Researcher: This site on a eukaryotic DUF4399 domain-containing protein mixes charged side chains, exposed backbone and a few hydrophobic patches. A binder has to cover them while replacing the hydrogen bonds they make with water.

The target is: MTPANAHAKDGKNGVYFIEPRGDNPVVGQEFVAKFGVKGYELAPASAGLQEGTGHHHLIIDGPAFVEKGQEIPFDDTHLHFGKAQKEGTVKLSPGEHTLTLQFADAKHRSFGKKFAKRITVVVE

The starting design, a 65-residue minibinder, is: NLFEIMDKIYENFDEIQQALMQEIRLELAATGSAEAEEMKKSLIEIYEEFLSIYEKFQEEKKKLQ

This is the structural model for those sequences.
């Protein structure tokens, strides 16, 4: 049984980490995170608002989700995958960090808790 | 056309700023320097200004379609 991502893989709508895997996974200071979504289609932000579409954001050391309809901040702890990427390079200092995967529409407005997933990684 | 070029610029800029912001976060974690904090603020302002311009281009594209 996959620990942190089990519910999204059960066929329930949501987002999940394809990588890293496991409970509190150990990762290097630079690694590739891989993302999945069920219930929405990936589309780049440049395609504009389209029903049923969105793209990924990764929040470092932040909340478990962004409230539905709220704009996801642009800053050093919010990585924006606006080209509909299913993966991204993540660079973290050593120690424990959280990663929150959050799905959002073309105007970067969150789809809320149902389309968010926070995991903890241990960076060596 | 110009709208397609603008979309490509937006997508490339998004990727470049993402890389820069990660380096700034690491620098802030390591040093906490005022210089790194100011660079972060400047990059955020530049990106927000670009998004504002990009949104205007998208609205003009919608009117012409």
């Amino acid at each position: 049984m996959t620990p942190a991502n089990a519910h999204a893989k059960d066929g329930k709508n949501g987002v999940y980490f394809i990588e890293p895997r496991g409970d509190n996974p150990v990762v290097g200071q630079e690694f590739v995170a891989k993302f999945g979504v069920k219930g929405y289609e990936l589309a780049p932000a440049s395609a504009g608002l389209q029903e049923g579409t969105g793209h990924h954001h990764l929040i470092i050391d932040g909340p478990a989700f962004v409230e539905k309809g709220q704009e996801i901040p642009f800053d050093d702890t919010h990585l924006h995958f606006g080209k509909a990427q299913k993966e991204g390079t993540v660079k973290l200092s050593p120690g424990e960090h959280t990663l929150t995967l959050q799905f959002a529409d073309a105007k970067h407005r969150s789809f809320g808790k149902k389309f968010a997933k926070r995991i903890t990684v241990v960076v060596e | 056309n110009l709208f397609e070029i603008m979309d490509k610029i937006y997508e490339n800029f998004d990727e470049i700023q993402q890389a820069l912001m990660q380096e700034i976060r690491l620098e802030l974690a390591a040093t906490g320097s005022a210089e790194a904090e100011e660079m972060k603020k400047s990059l955020i302002e530049i990106y927000e200004e670009f998004l504002s311009i990009y949104e205007k281009f998208q609205e003009e594209k919608k009117k012409l379609q």

How do they meet?

Modeller: The binder's first helix runs from target A45 and S46, past the strand holding L79 and H80, to K91. Its second helix reaches the target loop containing F74, D75 and D76, and also touches S46. All structures and outcomes here are computed, with no experimental check.

Researcher: Each variant builds on the best design so far. Rate Y10D with E23I as a change to binding.

Modeller: Very harmful, most likely. Binder Y10 rests against target A45, and E23 forms a salt bridge with target K91. The variant cannot be placed reliably on the target. Removing both an aromatic contact and a charge pair could explain that, but neither edit is isolated.

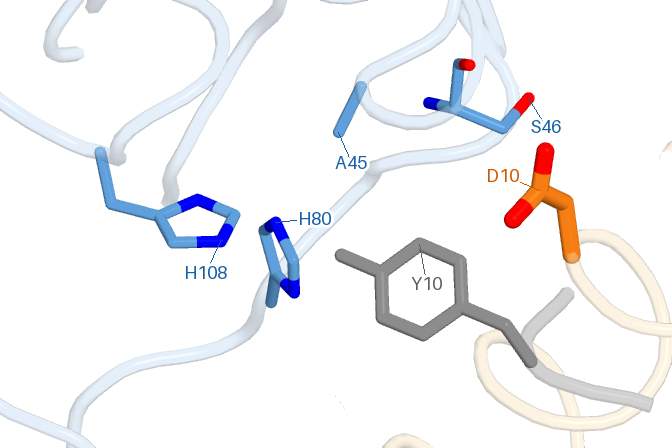
Y10D, overlaid on the earlier pose near target A45 and S46, with the old side chain gray, the new one orange and target residues blue. The close-ups each come from a single predicted structure, whose polar contacts are dashed; the text counts only contacts that most of the models share.

Researcher: Can you tell me whether Y10E with Y47D damages the interface?

Modeller: Yes, predicted binding suffers badly. The original tyrosines lie against target A45 and F74, respectively, and with acids in their place no dependable binding arrangement emerges. Carboxylates are probably poor partners for these nonpolar groups, though either edit could be responsible.

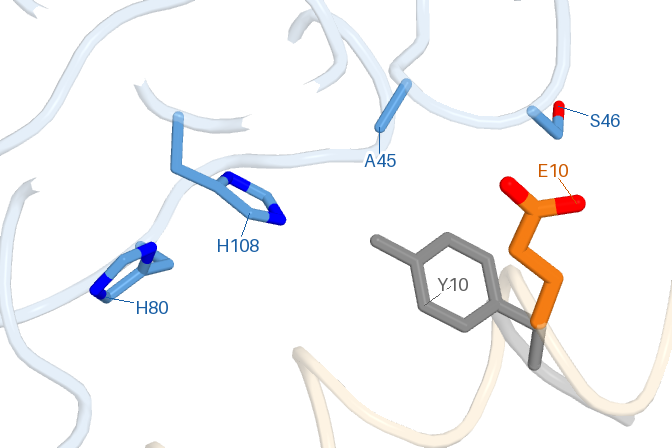
Y10E near target A45, S46, H80 and H108.

Researcher: Is the I44W variant a stronger binder?

Modeller: No, it is predicted to be weaker. On the second helix, I44 touches target D75, whereas tryptophan meets F74. Binder E11 gains a backbone hydrogen bond to target K83, but D7 loses its contact with target S46, E11 its hydrogen bond to S46, and M21 its contact with D75. The bulky ring may shift the whole binder.

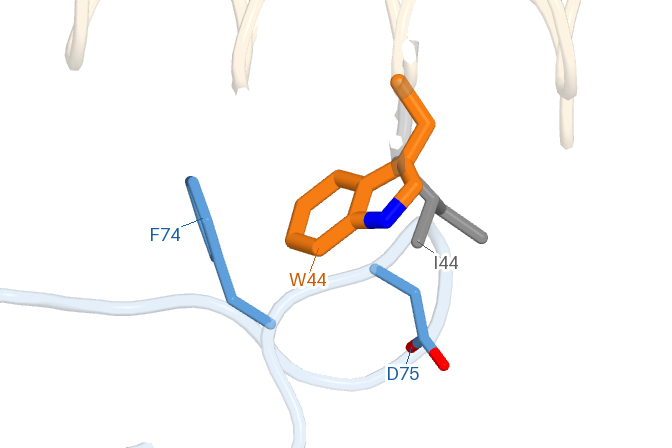
I44W beside target F74 and D75.

Researcher: How do you rate D14E?

Modeller: Neutral, most likely. Binder D14 hydrogen-bonds to target H80 and the backbone of G82. The longer glutamate keeps the G82 bond and still touches H80, but trades the H80 bond for contact with F74. The exchange seems even, so the starting design stays.

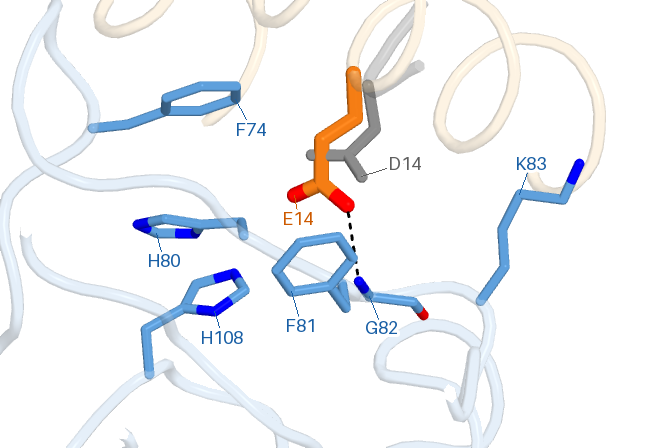
D14E among target F74, H80 and G82.

Researcher: Does E11L damage the interface?

Modeller: Yes, binding likely suffers. Binder E11 hydrogen-bonds to target S46 and leans on K83. Leucine stays against K83 and makes a backbone hydrogen bond to it, but its side chain cannot bond to the serine. Binder D7 also leaves S46. A new bond from binder Q17 to the target H78 backbone apparently does not compensate.

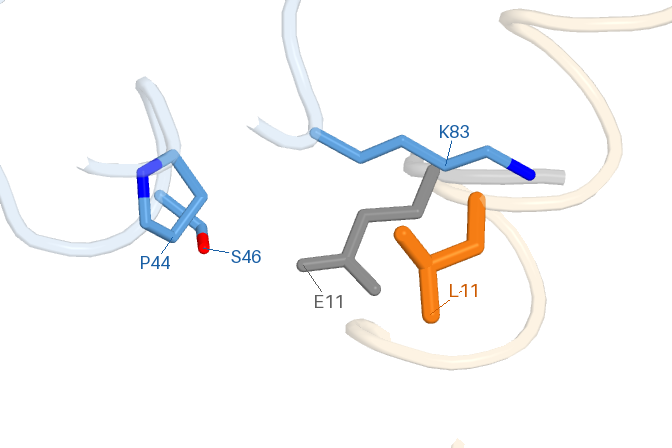
E11L near target S46 and K83.

Researcher: Does Q18T make a stronger binder?

Modeller: Yes, stronger in the prediction. Binder Q18 touches target L79 and F81 and hydrogen-bonds to the H80 backbone. Threonine gives up F81 but keeps the rest, while binder Y10 gains contact with target S46. A compact side chain may let the helix settle better against the strand. Q18T is carried forward.

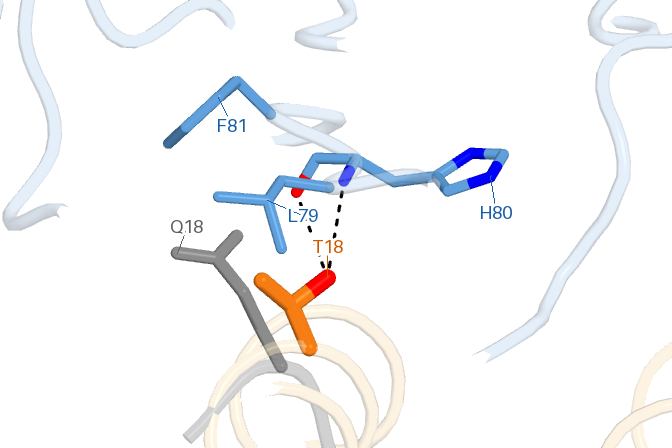
Q18T beside target L79, H80 and F81.

Researcher: Rate D14Q on that background.

Modeller: Probably neutral. Here binder D14 bonds only to the target G82 backbone. Glutamine preserves that bond and adds contact with F74 and H80, with no clear predicted gain. The negative charge seems dispensable in this setting, but the best design so far keeps aspartate.

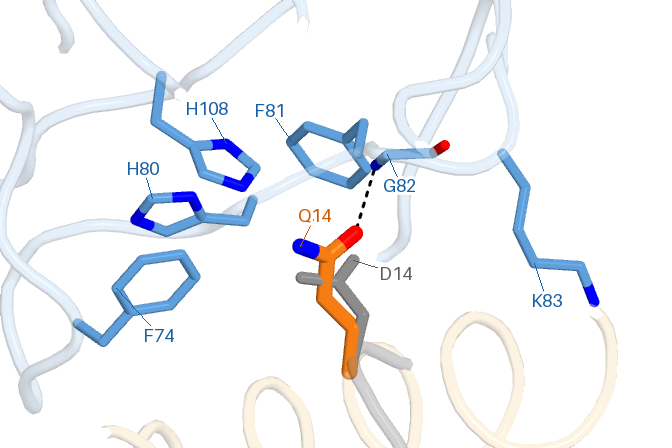
D14Q among target F74, H80 and G82.

Researcher: Can you tell whether L28Q harms the interface?

Modeller: Yes, binding is expected to weaken. Binder L28 only grazes target D76, and glutamine makes no lasting contact. Elsewhere, binder Y10 loses target S46 and R25 loses target T77. The effect may be indirect, with leucine helping to position the first helix.

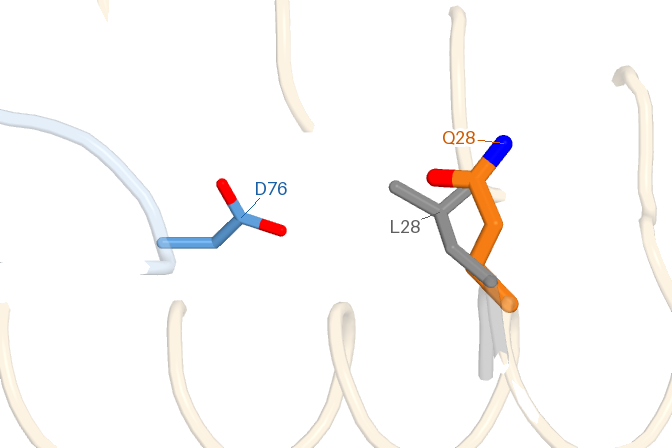
L28Q near target D76.

Researcher: Is the L43V variant stronger?

Modeller: No, it is predicted to bind about as well. Neither side chain at this second-helix position stays in touch with the target, and the smaller hydrophobic residue seems tolerated. L43 stays.

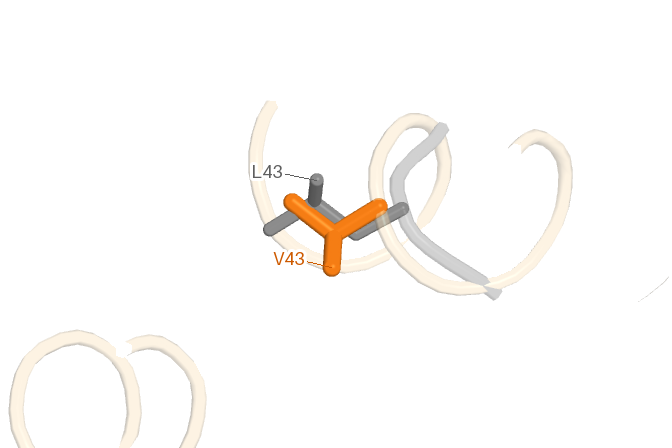
L43V, with no target residue close enough to show.

Researcher: What is your rating for M21I with R25E?

Modeller: Very harmful, most likely. Binder M21 lies against target D75 and D76. R25 touches target I60, D76 and T77 and hydrogen-bonds to the backbones of D76 and K91. The variant has no trustworthy placement. Glutamate cannot donate those bonds and could be repelled by the aspartates, although the branched isoleucine may contribute too.

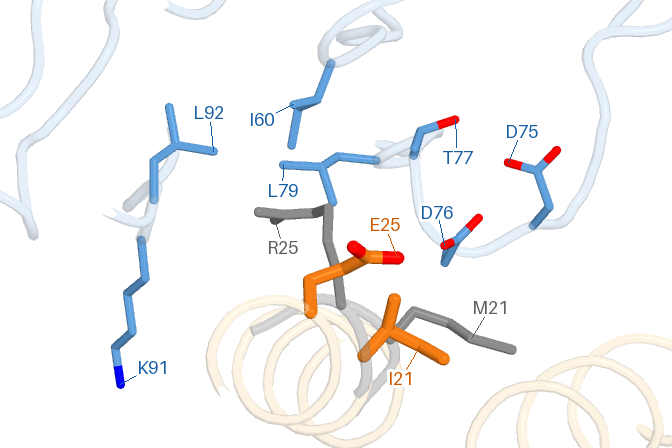
R25E and M21I near target I60, D75, D76 and K91.

Researcher: Does E11W damage the interface?

Modeller: Yes, predicted binding falls sharply. Tryptophan spreads across target A45, S46, H80, G82 and K83, and binder D14 gains a bond to H80. However, the glutamate's hydrogen bond to S46 disappears, binder D7 loses S46, and Y10 loses both A45 and S46. As with leucine, a polar anchor is gone, and the large ring may also crowd its neighbours.

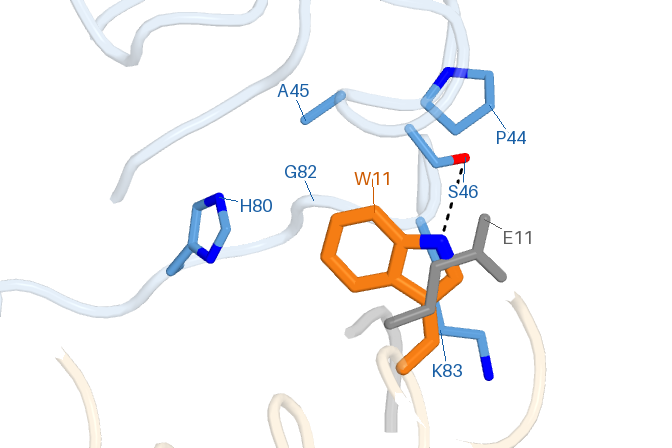
E11W among target A45, S46, H80, G82 and K83.

Researcher: Is the variant with M21L and E48Y a stronger binder?

Modeller: Yes, it is modelled as stronger. Leucine keeps methionine's contacts with target D75 and D76 and adds F74. Binder E48 has no persistent partner, whereas tyrosine lies against F74 and hydrogen-bonds to its backbone. Binder Q17 also meets F74, and D14 engages target H80, though Y10 loses target A45 and S46 and R25 loses I60. Enclosing the phenylalanine plausibly drives the gain, but the credit cannot be divided. Both edits join Q18T in the best design so far.

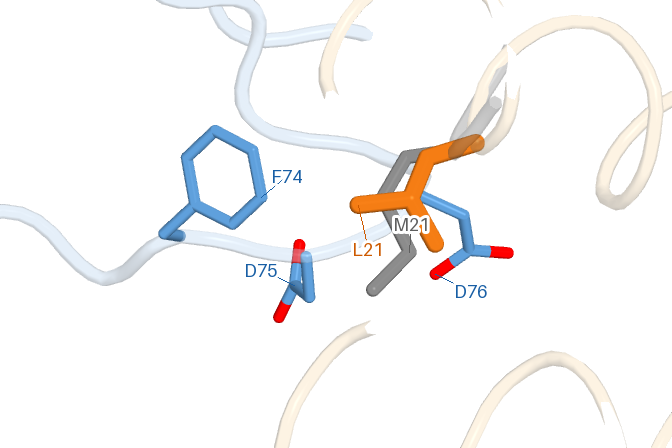
M21L beside target F74, D75 and D76.

Researcher: Rate T18L.

Modeller: Harmful, most likely. Leucine keeps target L79 and reaches F81, but loses threonine's hydrogen bond to the H80 backbone. Binder D14 also lets go of H80, while Y10 regains target A45 and S46. Glutamine and leucine both reach F81 and both fare worse than threonine, suggesting that this spot suits a smaller residue.

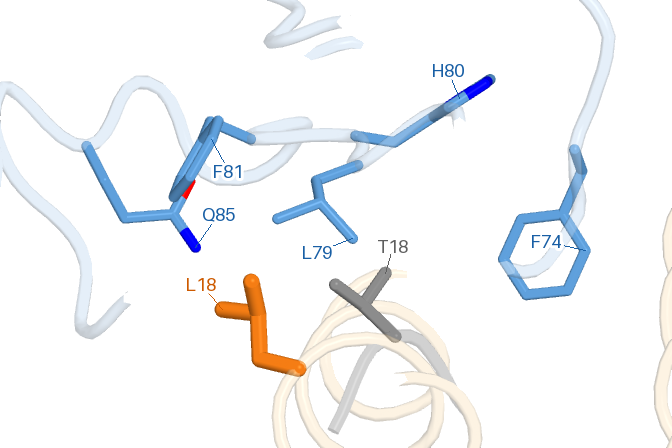
T18L beside target L79, H80 and F81.

Researcher: Would I44V hurt the interface?

Modeller: No, binding likely holds. Valine touches target D75 just as isoleucine does. Binder Q17 and L21 lose contact with target F74, and E11 no longer rests on target S46, at little apparent cost. A modest branched side chain seems sufficient here, and I44 stays.

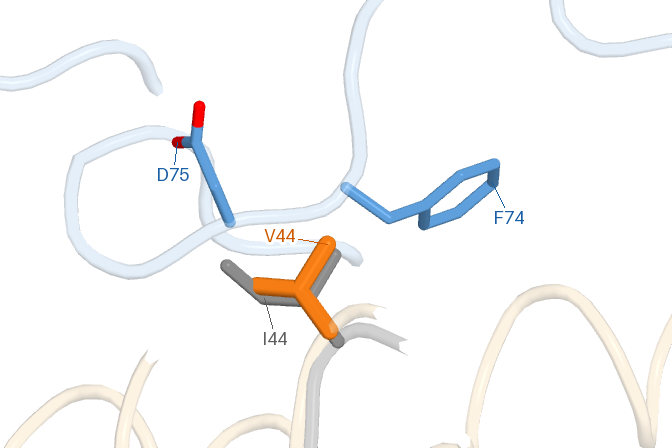
I44V near target F74 and D75.

Researcher: Does L26Y give a stronger binder?

Modeller: No, a weaker one is predicted. Binder L26 sits against target K91 and L92. Tyrosine keeps both, reaches target S93 and Q29, and hydrogen-bonds to Q29. Binder K40 also gains a salt bridge with target D76. These added contacts do not explain the decline.

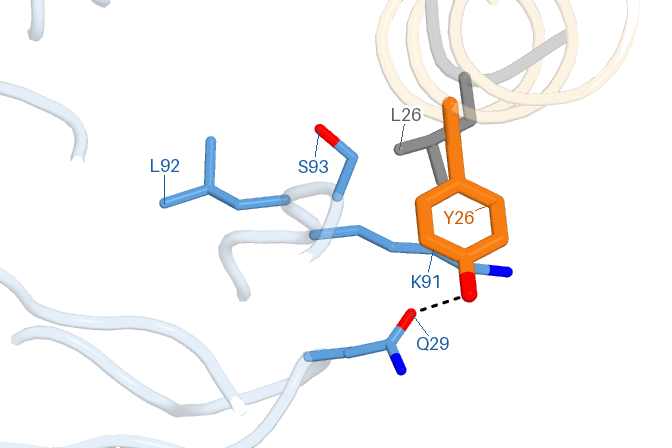
L26Y among target Q29, K91, L92 and S93.

Researcher: How does R25L with Y47I rate?

Modeller: Very harmful, most likely. Leucine cannot reproduce arginine's hydrogen bonds to the backbones of target D76 and K91, and isoleucine removes the aromatic ring beside target F74. The prediction leaves the binder's position unresolved, and either loss could be the cause.

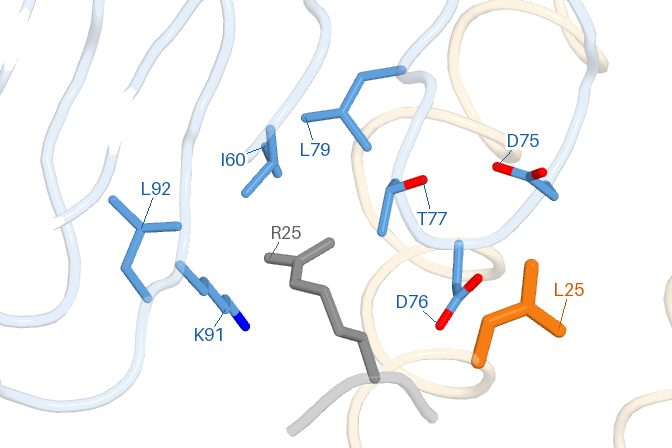
R25L, overlaid on the earlier pose near target D76 and K91.

Researcher: Does E23W damage the interface?

Modeller: Yes, binding likely suffers. The salt bridge from binder E23 to target K91 disappears, and tryptophan finds no stable partner. Binder L26 picks up target S93, apparently too little in return. With no accompanying edit, this points to the value of the charge pair.

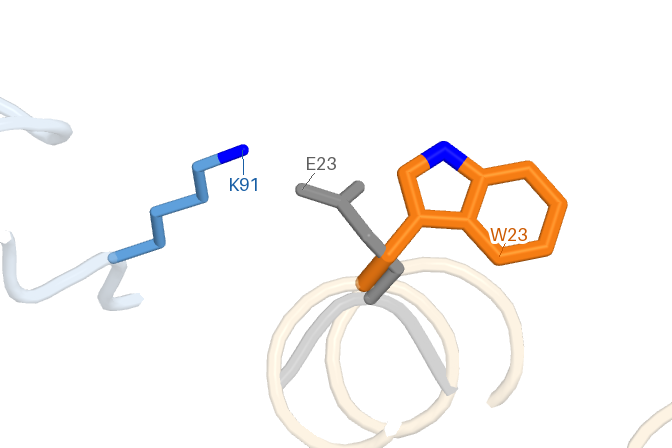
E23W near target K91.

Researcher: Is the variant with E23Y and R25K stronger?

Modeller: No, it is predicted to be far weaker. Tyrosine loses the salt bridge to target K91 and makes no lasting contact. Lysine still touches target D76 but lacks arginine's bonds to the D76 and K91 backbones. Binder D14 loses target H80, while K40 gains a salt bridge with D76. Positive charge alone may not replace arginine's branched hydrogen-bonding group, though the edits are not separated.

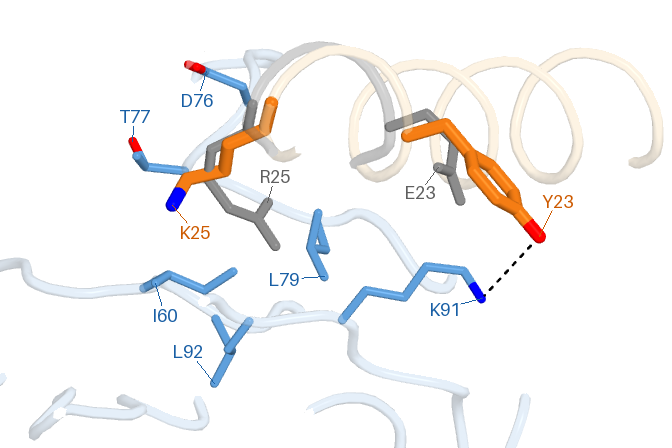
R25K and E23Y near target D76 and K91.

Researcher: Rate D14E in the best design so far.

Modeller: Beneficial, most likely. Here binder D14 touches and hydrogen-bonds to target H80. Glutamate keeps the contact but bonds to the G82 backbone instead, while binder T18 loses its bond to the H80 backbone. This edit is neutral in the starting design, so its longer reach may pay off only after the intervening edits. The contacts alone do not settle why. D14E is kept.

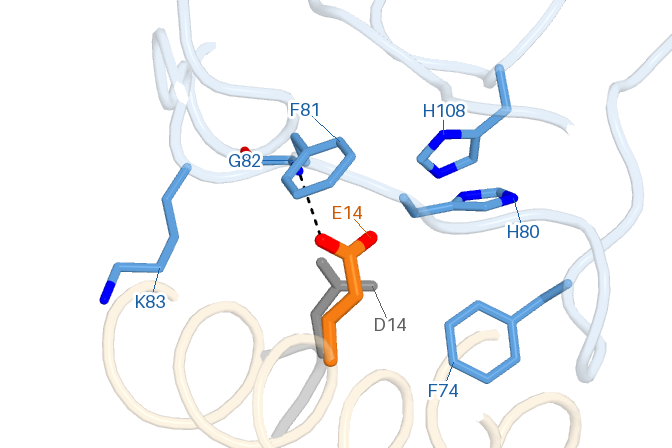
D14E near target H80, G82 and K83.

Researcher: Which design is best overall?

Modeller: The one carrying D14E, Q18T, M21L and E48Y. It is predicted to bind far better than the start, with a confidently modelled interface.

Its sequence is: NLFEIMDKIYENFEEIQTALLQEIRLELAATGSAEAEEMKKSLIEIYYEFLSIYEKFQEEKKKLQ

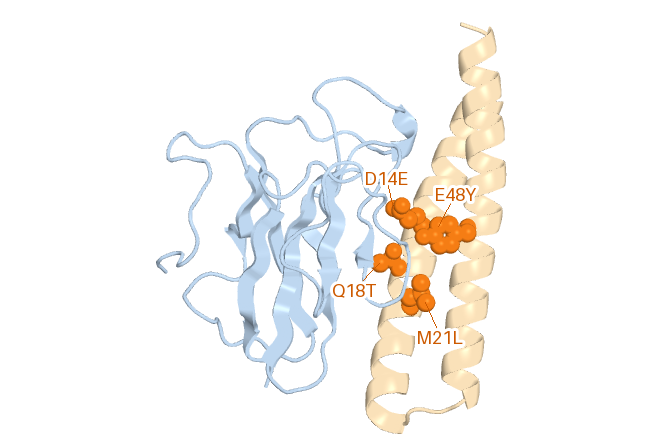
The final complex, with the target pale blue, the binder pale orange and side chains that differ from the start as orange spheres.

Researcher: What does this target want from a binder?

Modeller: The predictions favor polar anchors along the first helix. Binder E11 bonds to target S46, E14 reaches the G82 backbone, E23 pairs with K91, and R25 links the D76 and K91 backbones. Arginine looks important, although it is only ever replaced alongside another edit. Binder E15 and Q22 also make polar contacts, to target K83 and the T89 and K91 backbones, but remain untested.

Between the anchors, the predictions favor a compact threonine at binder position 18 against target L79, and L21, Y47 and Y48 around target F74. Position 44 suits isoleucine or valine, and leucine is preferred to the alternatives tried at 26 and 28.

They disfavor hydrophobic replacements for binder E11 or E23, bulky rings at 26 or 44 and, on the evidence of paired edits, acids in place of Y10 or Y47. Extra contact alone does not ensure better predicted binding, especially when it costs a polar anchor.